# A nanobody against a DUF4911 domain protein from Desulfobacterales

The starting design is a 122-residue nanobody that sits against a mostly helical face of a DUF4911 domain-containing protein from Desulfobacterales, using all three CDRs and part of its framework. Everything here is computed rather than measured: a structure prediction model supplies the structures, and its assessment of each interface decides the outcome.

Target sequence: MSTRKSYYRINRNQICFVRFILEAYEGIALMRTINAKKGIIEIMTAPGCENDVDEILHSLSQSIKMIPINGEQYNDE

Starting nanobody: QVQLQESGGGLVQAGGSLRLSCAASGRGLRIYVMGWFRQAPGKEREFVAAVSWSDGSTYNADSVKGRFTISRDNAKNTVSLQMNSLKPEDTAVYYCAAFATTRGSPRPSLYWGQGTQVTVSS

Computed backbone of the complex, before any changes:
């Protein structure tokens, strides 16, 4: 099983809030800021944590505009 | 279920101060983050400030940086927002938010209070 990478465009002023949320659940995901000006983030989900992370992101999307984007061009692994 | 009770809203003149409070409750409540959002008429709800329950670190939106201070009281499961140098642009309904789990709802979710009105007159 491998780390899942997903990409979102969000309001740049909310990057730190999303990071705070993800860091509160030690070990399930890491967030990398791809482009701070455009609000592009990468979320690296630990294997086996996909459902938990998806529920967190779904819950956040009710309050924070989180636009899923194709991140193939940002994948440097 | 998580219940969030806001207090401290009201009418204030420009340049004035208000302090909002929000108490969270729920059986087996575990808070990860608490914070504040606001919504002015005709606008989308926007983030204001948040505090981490693990280490107390905070983040403020650029629009309120230097004027608003978020703080927590872990023992009372309470978050507060000290709002100084208020401007008419700060007029909005302020919503407490908590990212938390409970015994009956172990999957973390973002919970909302009912909101408290803050009105800043010029």
């Amino acid at each position: 099983m491998s780390t899942r990478k997903s990409y979102y465009r969000i309001n740049r002023n909310q990057i730190c809030f999303v990071r705070f949320i993800l860091e509160a659940y030690e070990g399930i995901a890491l967030m990398r800021t791809i482009n701070a000006k455009k609000g592009i983030i990468e979320i690296m989900t630990a294997p086996g944590c996909e459902n938990d992370v998806d529920e967190i992101l779904h819950s956040l999307s009710q309050s924070i505009k989180m636009i899923p984007i194709n991140g193939e061009q940002y994948n440097d692994e | 279920q998580v219940q969030l009770q806001e207090s401290g809203g009201g009418l204030v003149q420009a340049g004035g101060s208000l302090r909002l409070s929000c108490a969270a409750s729920g059986r087996g409540l575990r808070i990860y983050v608490m914070g504040w959002f606001r919504q002015a008429p005709g606008k989308e709800r926007e983030f204001v400030a948040a505090v981490s329950w693990s280490d107390g670190s905070t983040y403020n939106a650029d629009s309120v940086k230097g004027r608003f201070t978020i703080s927590r009281d872990n023992a009372k499961n309470t978050v507060s927002l000290q709002m100084n140098s208020l401007k008419p642009e700060d007029t909005a309904v302020y919503y407490c938010a908590a990212f938390a789990t409970t015994r009956g709802s172990p999957r973390p979710s973002l919970y909302w209070g009912q909101g408290t009105q803050v009105t800043v007159s010029s």

Numbering runs sequentially along each chain, with no antibody scheme. On one target helix, Phe17 meets the nanobody's Phe37, Phe47 and Ala50, while Phe20 meets its Val33 and Tyr59. CDR3 reaches across to a second helix, which carries the target's Glu55, Ile56 and Ser59. The framework's Trp112 rests against target Ser63, and its Glu44 forms a salt bridge with target Lys65.

Mutations are always in the nanobody. Each mutant is built on and compared with the parent sequence, meaning the best design so far.

## CDR1 and CDR3 around the target's Ile21 and Tyr25

The first mutant is D55S/F99L. Asp55 in CDR2 makes no lasting contact, while Phe99 in CDR3 lies against the target's Ile21, Tyr25 and Ile56. Predicted binding is about the same, so the parent stays. Leu99 reaches only Ile21, and the nanobody's Leu110 loses its backbone hydrogen bond to target Ser59. A smaller hydrophobic residue seems adequate at 99.

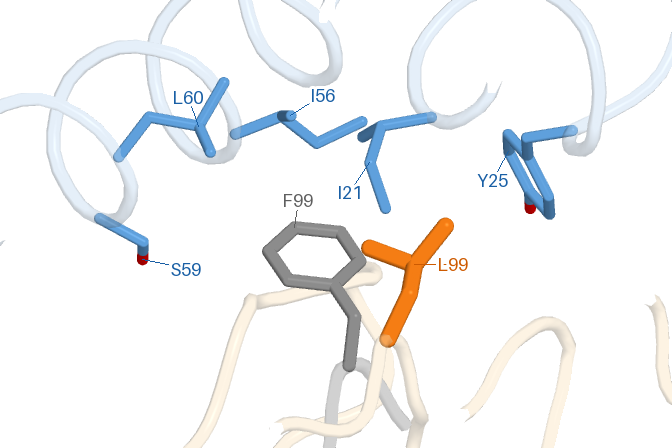
F99L near the target's Ile21, Tyr25 and Ile56, with the old side chain gray, the new one orange and target residues blue. Dashes in these pictures mark polar contacts in a single prediction; only those that persist from model to model count as bonds in the text.

V33I/P108G changes Val33, which touches the target's Phe20 and Ile21, and Pro108, which leans on its Tyr25. The mutant is level with the parent in silico and is not kept. Ile33 holds the same partners. Gly108 only grazes Tyr25, but the nanobody's Arg107 gains a backbone hydrogen bond to that residue, which may compensate.

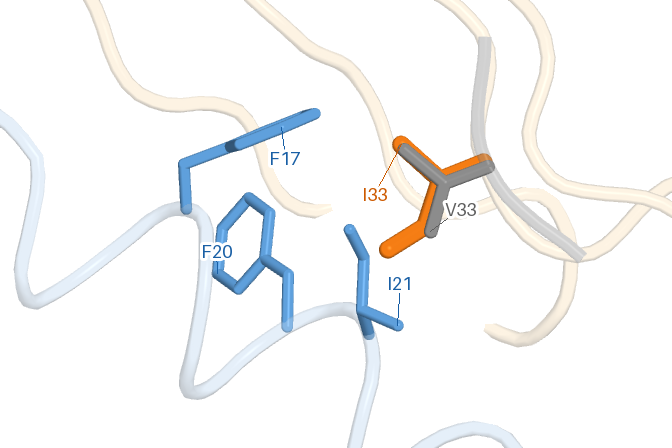
V33I beside the target's Phe17, Phe20 and Ile21.

In Y32F/L110E, Tyr32 starts against the target's Ala24 and Tyr25, and Leu110 has the backbone hydrogen bond to target Ser59. This is a poorer predicted binder, and it is dropped. The model cannot place it reliably, so there are no new contacts to read. Putting a charge near the target's Leu60 seems a likelier problem than losing a hydroxyl, though the two mutations are not separated.

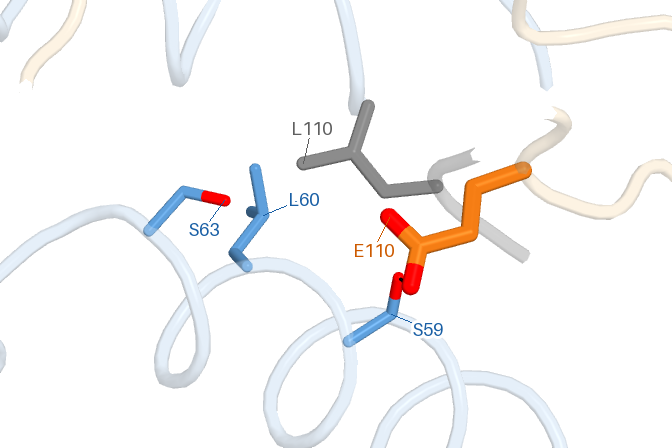
L110E beside the target's Ser59, Leu60 and Ser63.

## CDR2 and CDR3 across the two helices

A50S/Y59W/P108A alters Ala50, Tyr59 and Pro108, which touch the target's Phe17, its Cys16 and Phe20, and its Tyr25, respectively. The mutant underperforms in silico, with no dependable pose, and is discarded. Since glycine was tolerated at 108, suspicion falls on CDR2, perhaps on a polar serine facing the Phe17 ring.

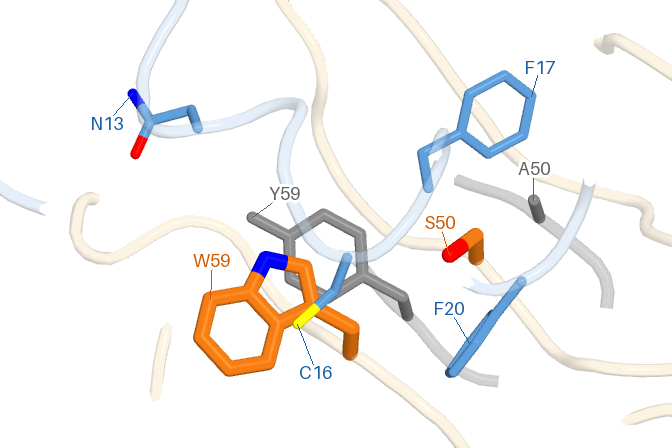
Y59W and A50S with the target's Asn13, Cys16, Phe17 and Phe20.

F99Q/S109Y/L110F is confined to CDR3. Phe99 contacts the target's Ile21, Tyr25 and Ile56, Ser109 brushes its Ser59, and Leu110 hydrogen-bonds to that serine. The combination is expected to hurt and is not kept. Its placement is uncertain. Glutamine may suit the nonpolar site at 99 less well than leucine does, or the two new rings may crowd the helix.

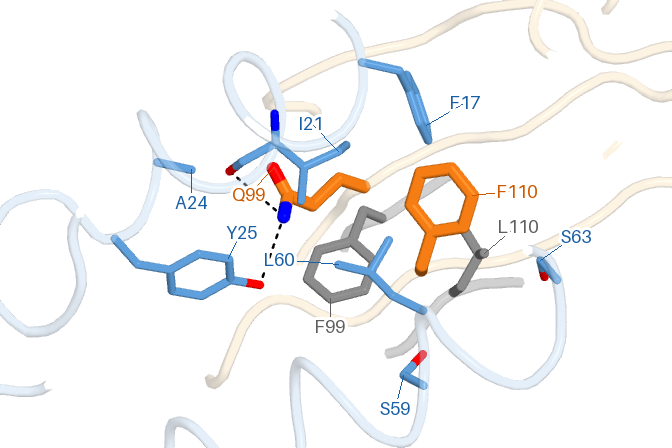
F99Q and L110F among target residues including Phe17, Ile21, Tyr25, Ser59 and Leu60.

Y32W/R107H enlarges the ring against the target's Ala24 and Tyr25 and replaces Arg107, which forms a salt bridge with target Glu55. Predicted binding hardly moves, and the parent stands. Trp32 keeps the tyrosine's partners, His107 touches and hydrogen-bonds to the target's Asp52 and Glu55, and the nanobody's Ser52 now meets target Phe20. The salt bridge appears replaceable.

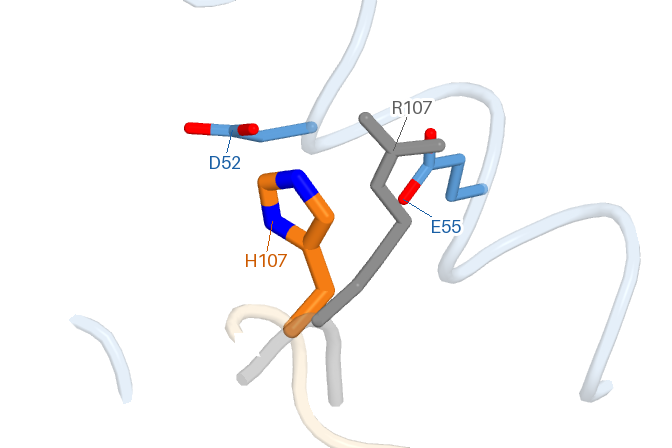
R107H beside the target's Asp52 and Glu55.

S57E/T58L changes two CDR2 residues that only skim target Phe20. The mutant neither outperforms nor underperforms in silico and is left behind. Glu57 settles against Phe20, Leu58 has no consistent contact, and the nanobody's Glu44 gains a hydrogen bond to target Asn11. These peripheral contacts seem to add little.

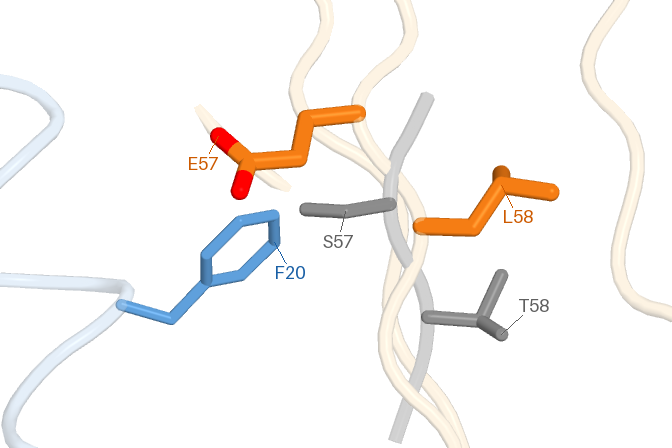
S57E and T58L near the target's Phe20.

F99L/R103E again shrinks Phe99, against the target's Ile21, Tyr25 and Ile56, and reverses the charge of Arg103, which has no regular partner. Predicted binding is essentially unchanged, so the parent remains. Leu99 reaches Ile21 and Ile56, and Glu103 stays free. The nanobody's Glu44 and Arg45 gain hydrogen bonds to the target's Asn11 and Gln14, while its Tyr32 leaves Ala24 and its Arg107 trades the salt bridge for contact with Asn51. Gains and losses may cancel.

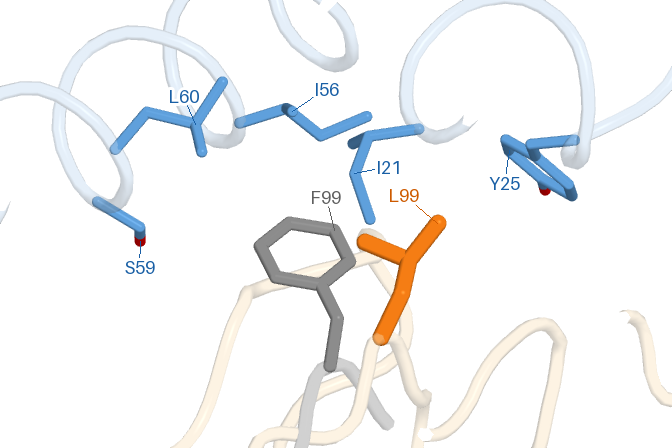
F99L with the target's Ile21, Tyr25, Ile56, Ser59 and Leu60.

## CDR1 against the target's Phe20 and Ile21

V33W/T58M/R107N replaces Val33 on the target's Phe20 and Ile21, Thr58 at the edge of Phe20, and Arg107 with its salt bridge to target Glu55. It is predicted to bind more weakly and is set aside. No clear pose emerges. Positions 58 and 107 have both tolerated change, which makes the bulk of Trp33 the leading suspect.

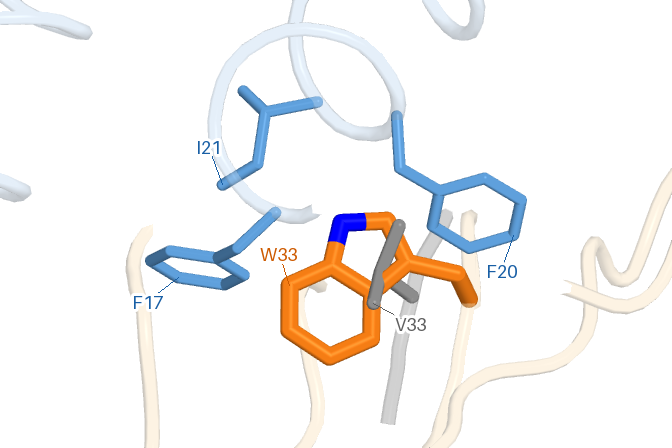
V33W beside the target's Phe17, Phe20 and Ile21.

Y32W/V33W puts tryptophan at both CDR1 positions, where the old residues cover the target's Ala24 and Tyr25 and its Phe20 and Ile21. Predicted binding is weaker, the pose is unresolved, and the parent stays. Trp32 was acceptable earlier, so this again suggests that position 33 lacks room for an indole.

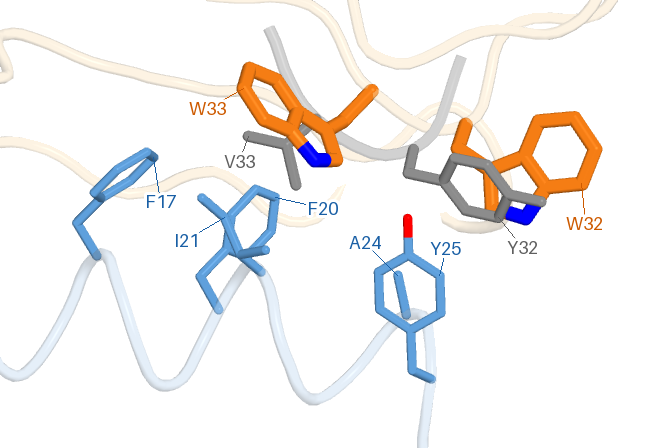
V33W and Y32W with the target's Phe17, Phe20, Ile21, Ala24 and Tyr25.

Y32K/V33L/Y59W changes those same two CDR1 residues along with Tyr59, which lies on the target's Cys16 and Phe20. The result is a comparable predicted binder that is not carried forward. Lys32 just brushes Ala24, Leu33 shifts to Phe17 and Phe20, Trp59 keeps Cys16, and the nanobody's Phe99 loses target Ile56. Position 32 looks permissive. Trp59 is tolerated here, which strengthens the case against serine at 50.

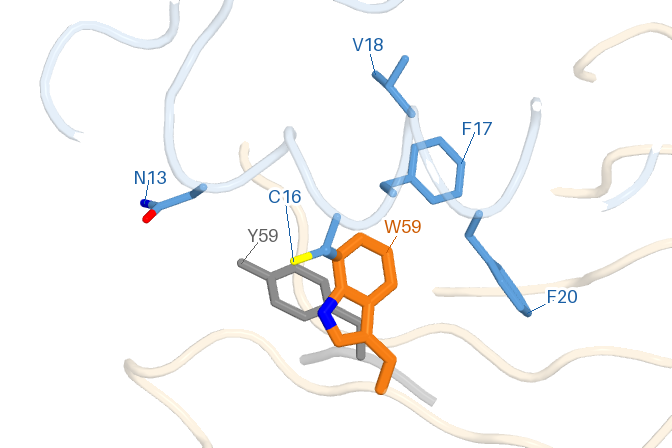
Y59W with the target's Asn13, Cys16, Phe17, Val18 and Phe20.

## CDR2 at the aromatic patch and CDR3 at the opposite helix

A50K/Y59L replaces Ala50, facing target Phe17, and Tyr59, against the target's Cys16 and Phe20. This mutant is a far poorer predicted binder and is discarded. The model finds no trustworthy placement. A long, charged lysine would plausibly be hard to bury where a methyl group meets an aromatic ring, although Leu59 may contribute.

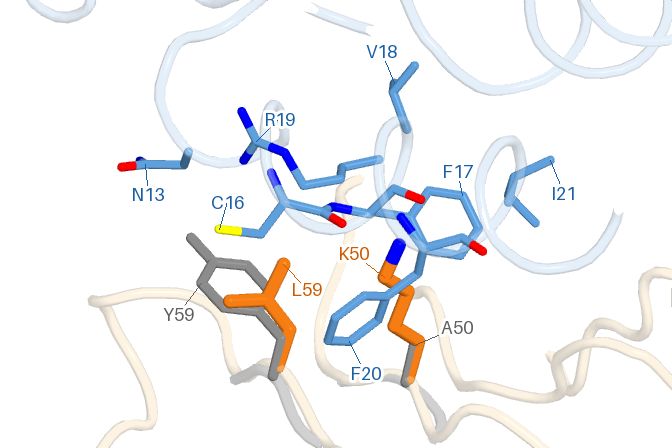
A50K and Y59L, laid onto the parent's pose, near the target's Cys16, Phe17, Phe20 and Ile21.

Y59R/L110V changes Tyr59 on the target's Cys16 and Phe20, and Leu110 with its backbone bond to target Ser59. It is expected neither to help nor to hurt, and the parent stands. Arg59 keeps both partners, though it brings a like charge close to target Arg19. Val110 touches target Ser63, and the nanobody's Ala50 loses Phe17. Position 59 apparently accepts varied long or bulky side chains.

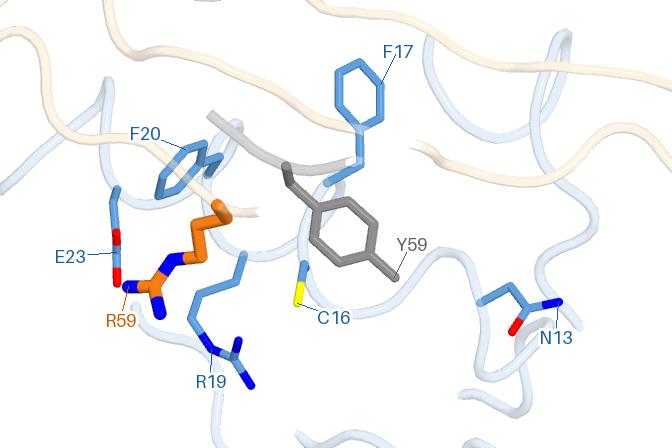
Y59R among target residues including Cys16, Arg19, Phe20 and Glu23.

Y59F/R107I removes the hydroxyl from the ring on the target's Cys16 and Phe20, and replaces the arginine paired with target Glu55. Predicted binding is much stronger, and this becomes the parent sequence. Phe59 touches Cys16, while Ile107 nestles against the target's Asp52, Glu55 and Ile56. The nanobody's Pro108 also reaches Ile56, its Ser52 meets Phe20, and its Arg45 gains a backbone hydrogen bond to Gln14. Acidic side chains have nonpolar stems, and covering those together with Ile56 may be worth more than an exposed salt bridge.

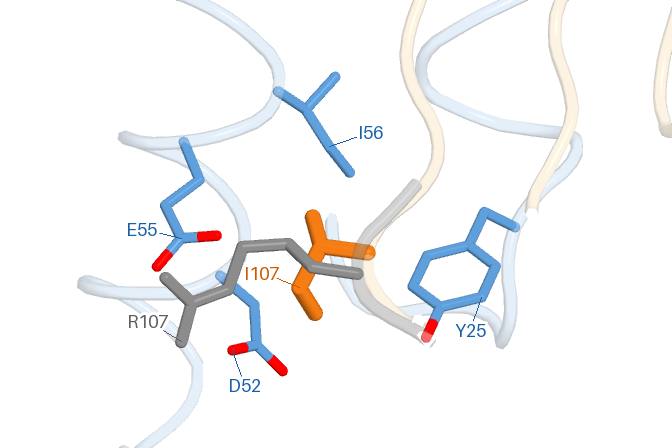
R107I with the target's Tyr25, Asp52, Glu55 and Ile56.

L29I/A50V/T58D alters Ala50, which in this parent touches the target's Phe17 and Phe20, plus Leu29 and Thr58, neither of which has a stable contact. The mutant outperforms the parent in silico and replaces it. Val50 keeps both rings as partners, Asp58 grazes Phe20, Ile29 stays off the target, and Arg45 loses its bond to target Gln14. Valine may fill the space more snugly while staying nonpolar, unlike serine or lysine, but its share of the gain is not isolated.

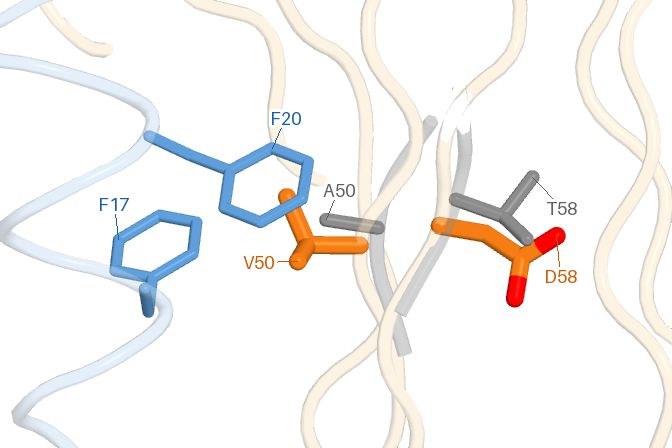
A50V and T58D beside the target's Phe17 and Phe20.

F59Y/S109G restores the hydroxyl to Phe59, now against the target's Cys16 and Phe20, and trims Ser109, which skims target Ser59. Predicted binding stays about level, so neither mutation is kept. Both new residues have the same contacts as the old. The hydroxyl seems to matter little, which points to Ile107 as the main source of the Y59F/R107I gain.

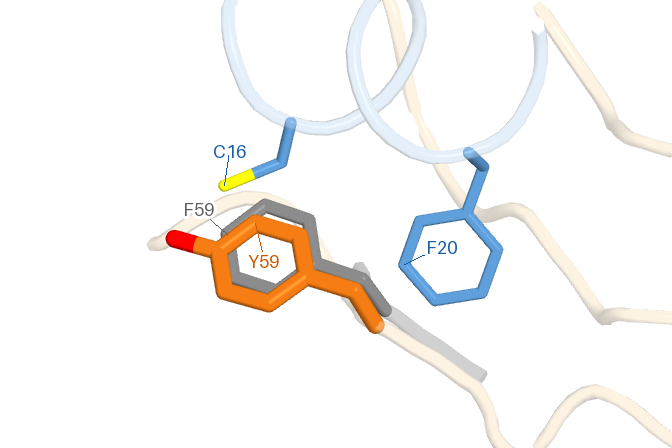
F59Y beside the target's Cys16 and Phe20.

## The rim and center of the interface

S54N/T101S changes Ser54 in CDR2 and Thr101 in CDR3, neither in sustained contact with the target. It is predicted to bind more tightly and becomes the parent sequence. The new residues also stay clear, although the nanobody's Ile107 now reaches target Tyr25. A shift in loop shape is possible, but the contacts do not really explain the gain.

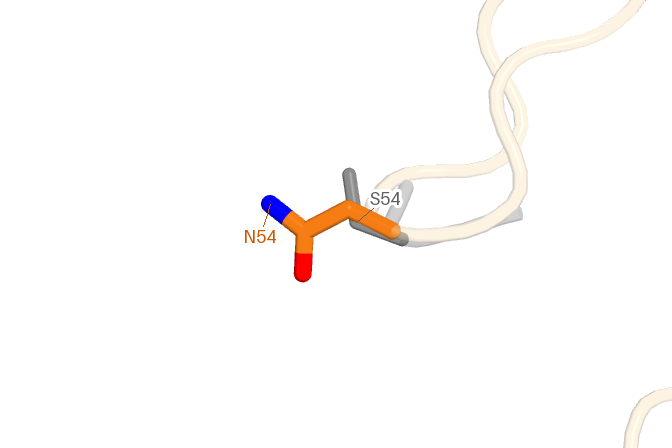
S54N, with no target residue close enough to be drawn.

V33P/F99I replaces Val33 on the target's Phe20 and Ile21, and Phe99, which now contacts its Ile21, Ala24 and Ile56. The mutant underperforms by a wide margin in silico, cannot be placed with confidence, and is dropped. Proline removes a backbone NH and may distort the strand, while isoleucine branches closer to the backbone than the tolerated leucine. Either could be responsible.

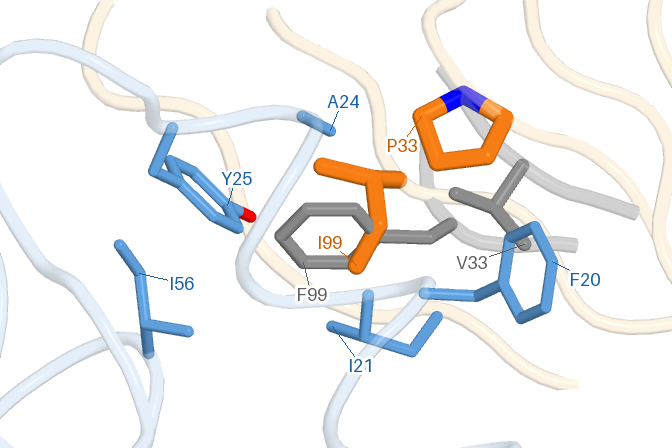
F99I and V33P with the target's Phe20, Ile21, Ala24, Tyr25 and Ile56.

## The whole interface

The best design overall carries L29I/A50V/S54N/T58D/Y59F/T101S/R107I. It is a far better predicted binder than the start, with a confidently modelled interface.

Final nanobody: QVQLQESGGGLVQAGGSLRLSCAASGRGIRIYVMGWFRQAPGKEREFVAVVSWNDGSDFNADSVKGRFTISRDNAKNTVSLQMNSLKPEDTAVYYCAAFASTRGSPIPSLYWGQGTQVTVSS

In this model, the nanobody's Arg30 forms a salt bridge with target Glu26. Its Leu110 touches the target's Phe17 and Leu60 while keeping the backbone bond to Ser59, and its Trp112 hydrogen-bonds to Ser63.

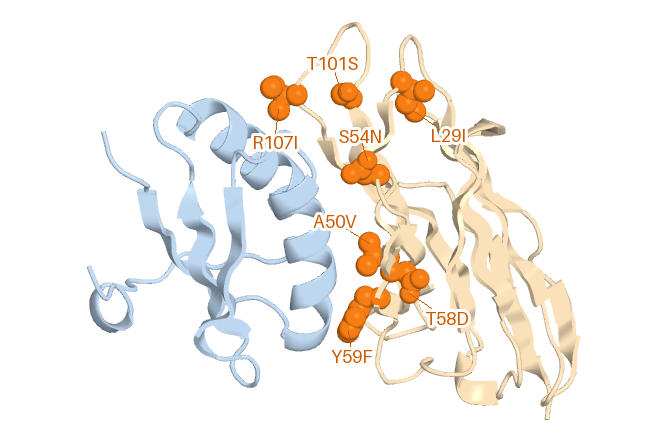
The final complex, with the target pale blue, the nanobody pale orange and side chains that differ from the start as orange spheres.

## What this target wants

The predictions favor well-fitted nonpolar cover over the target's Phe17, Phe20, Ile21, Tyr25 and Ile56. On the nanobody, that means a small hydrophobic residue at 50, preferably valine, and valine, isoleucine or leucine at 33. Phenylalanine or leucine suits 99, and leucine or valine suits 110. At 107, isoleucine is favored over the salt-bridging arginine, despite the acidic neighbors. The framework's Phe37, Phe47 and Trp112 also carry the interface, but were never varied. Positions 32 and 59 are more forgiving, with aromatic residues retained at both.

The predictions argue against tryptophan or proline at 33, serine or lysine at 50, glutamine or isoleucine at 99, and glutamate or phenylalanine at 110. Each of these came with other mutations, so the warnings are inferences, best supported for tryptophan at 33.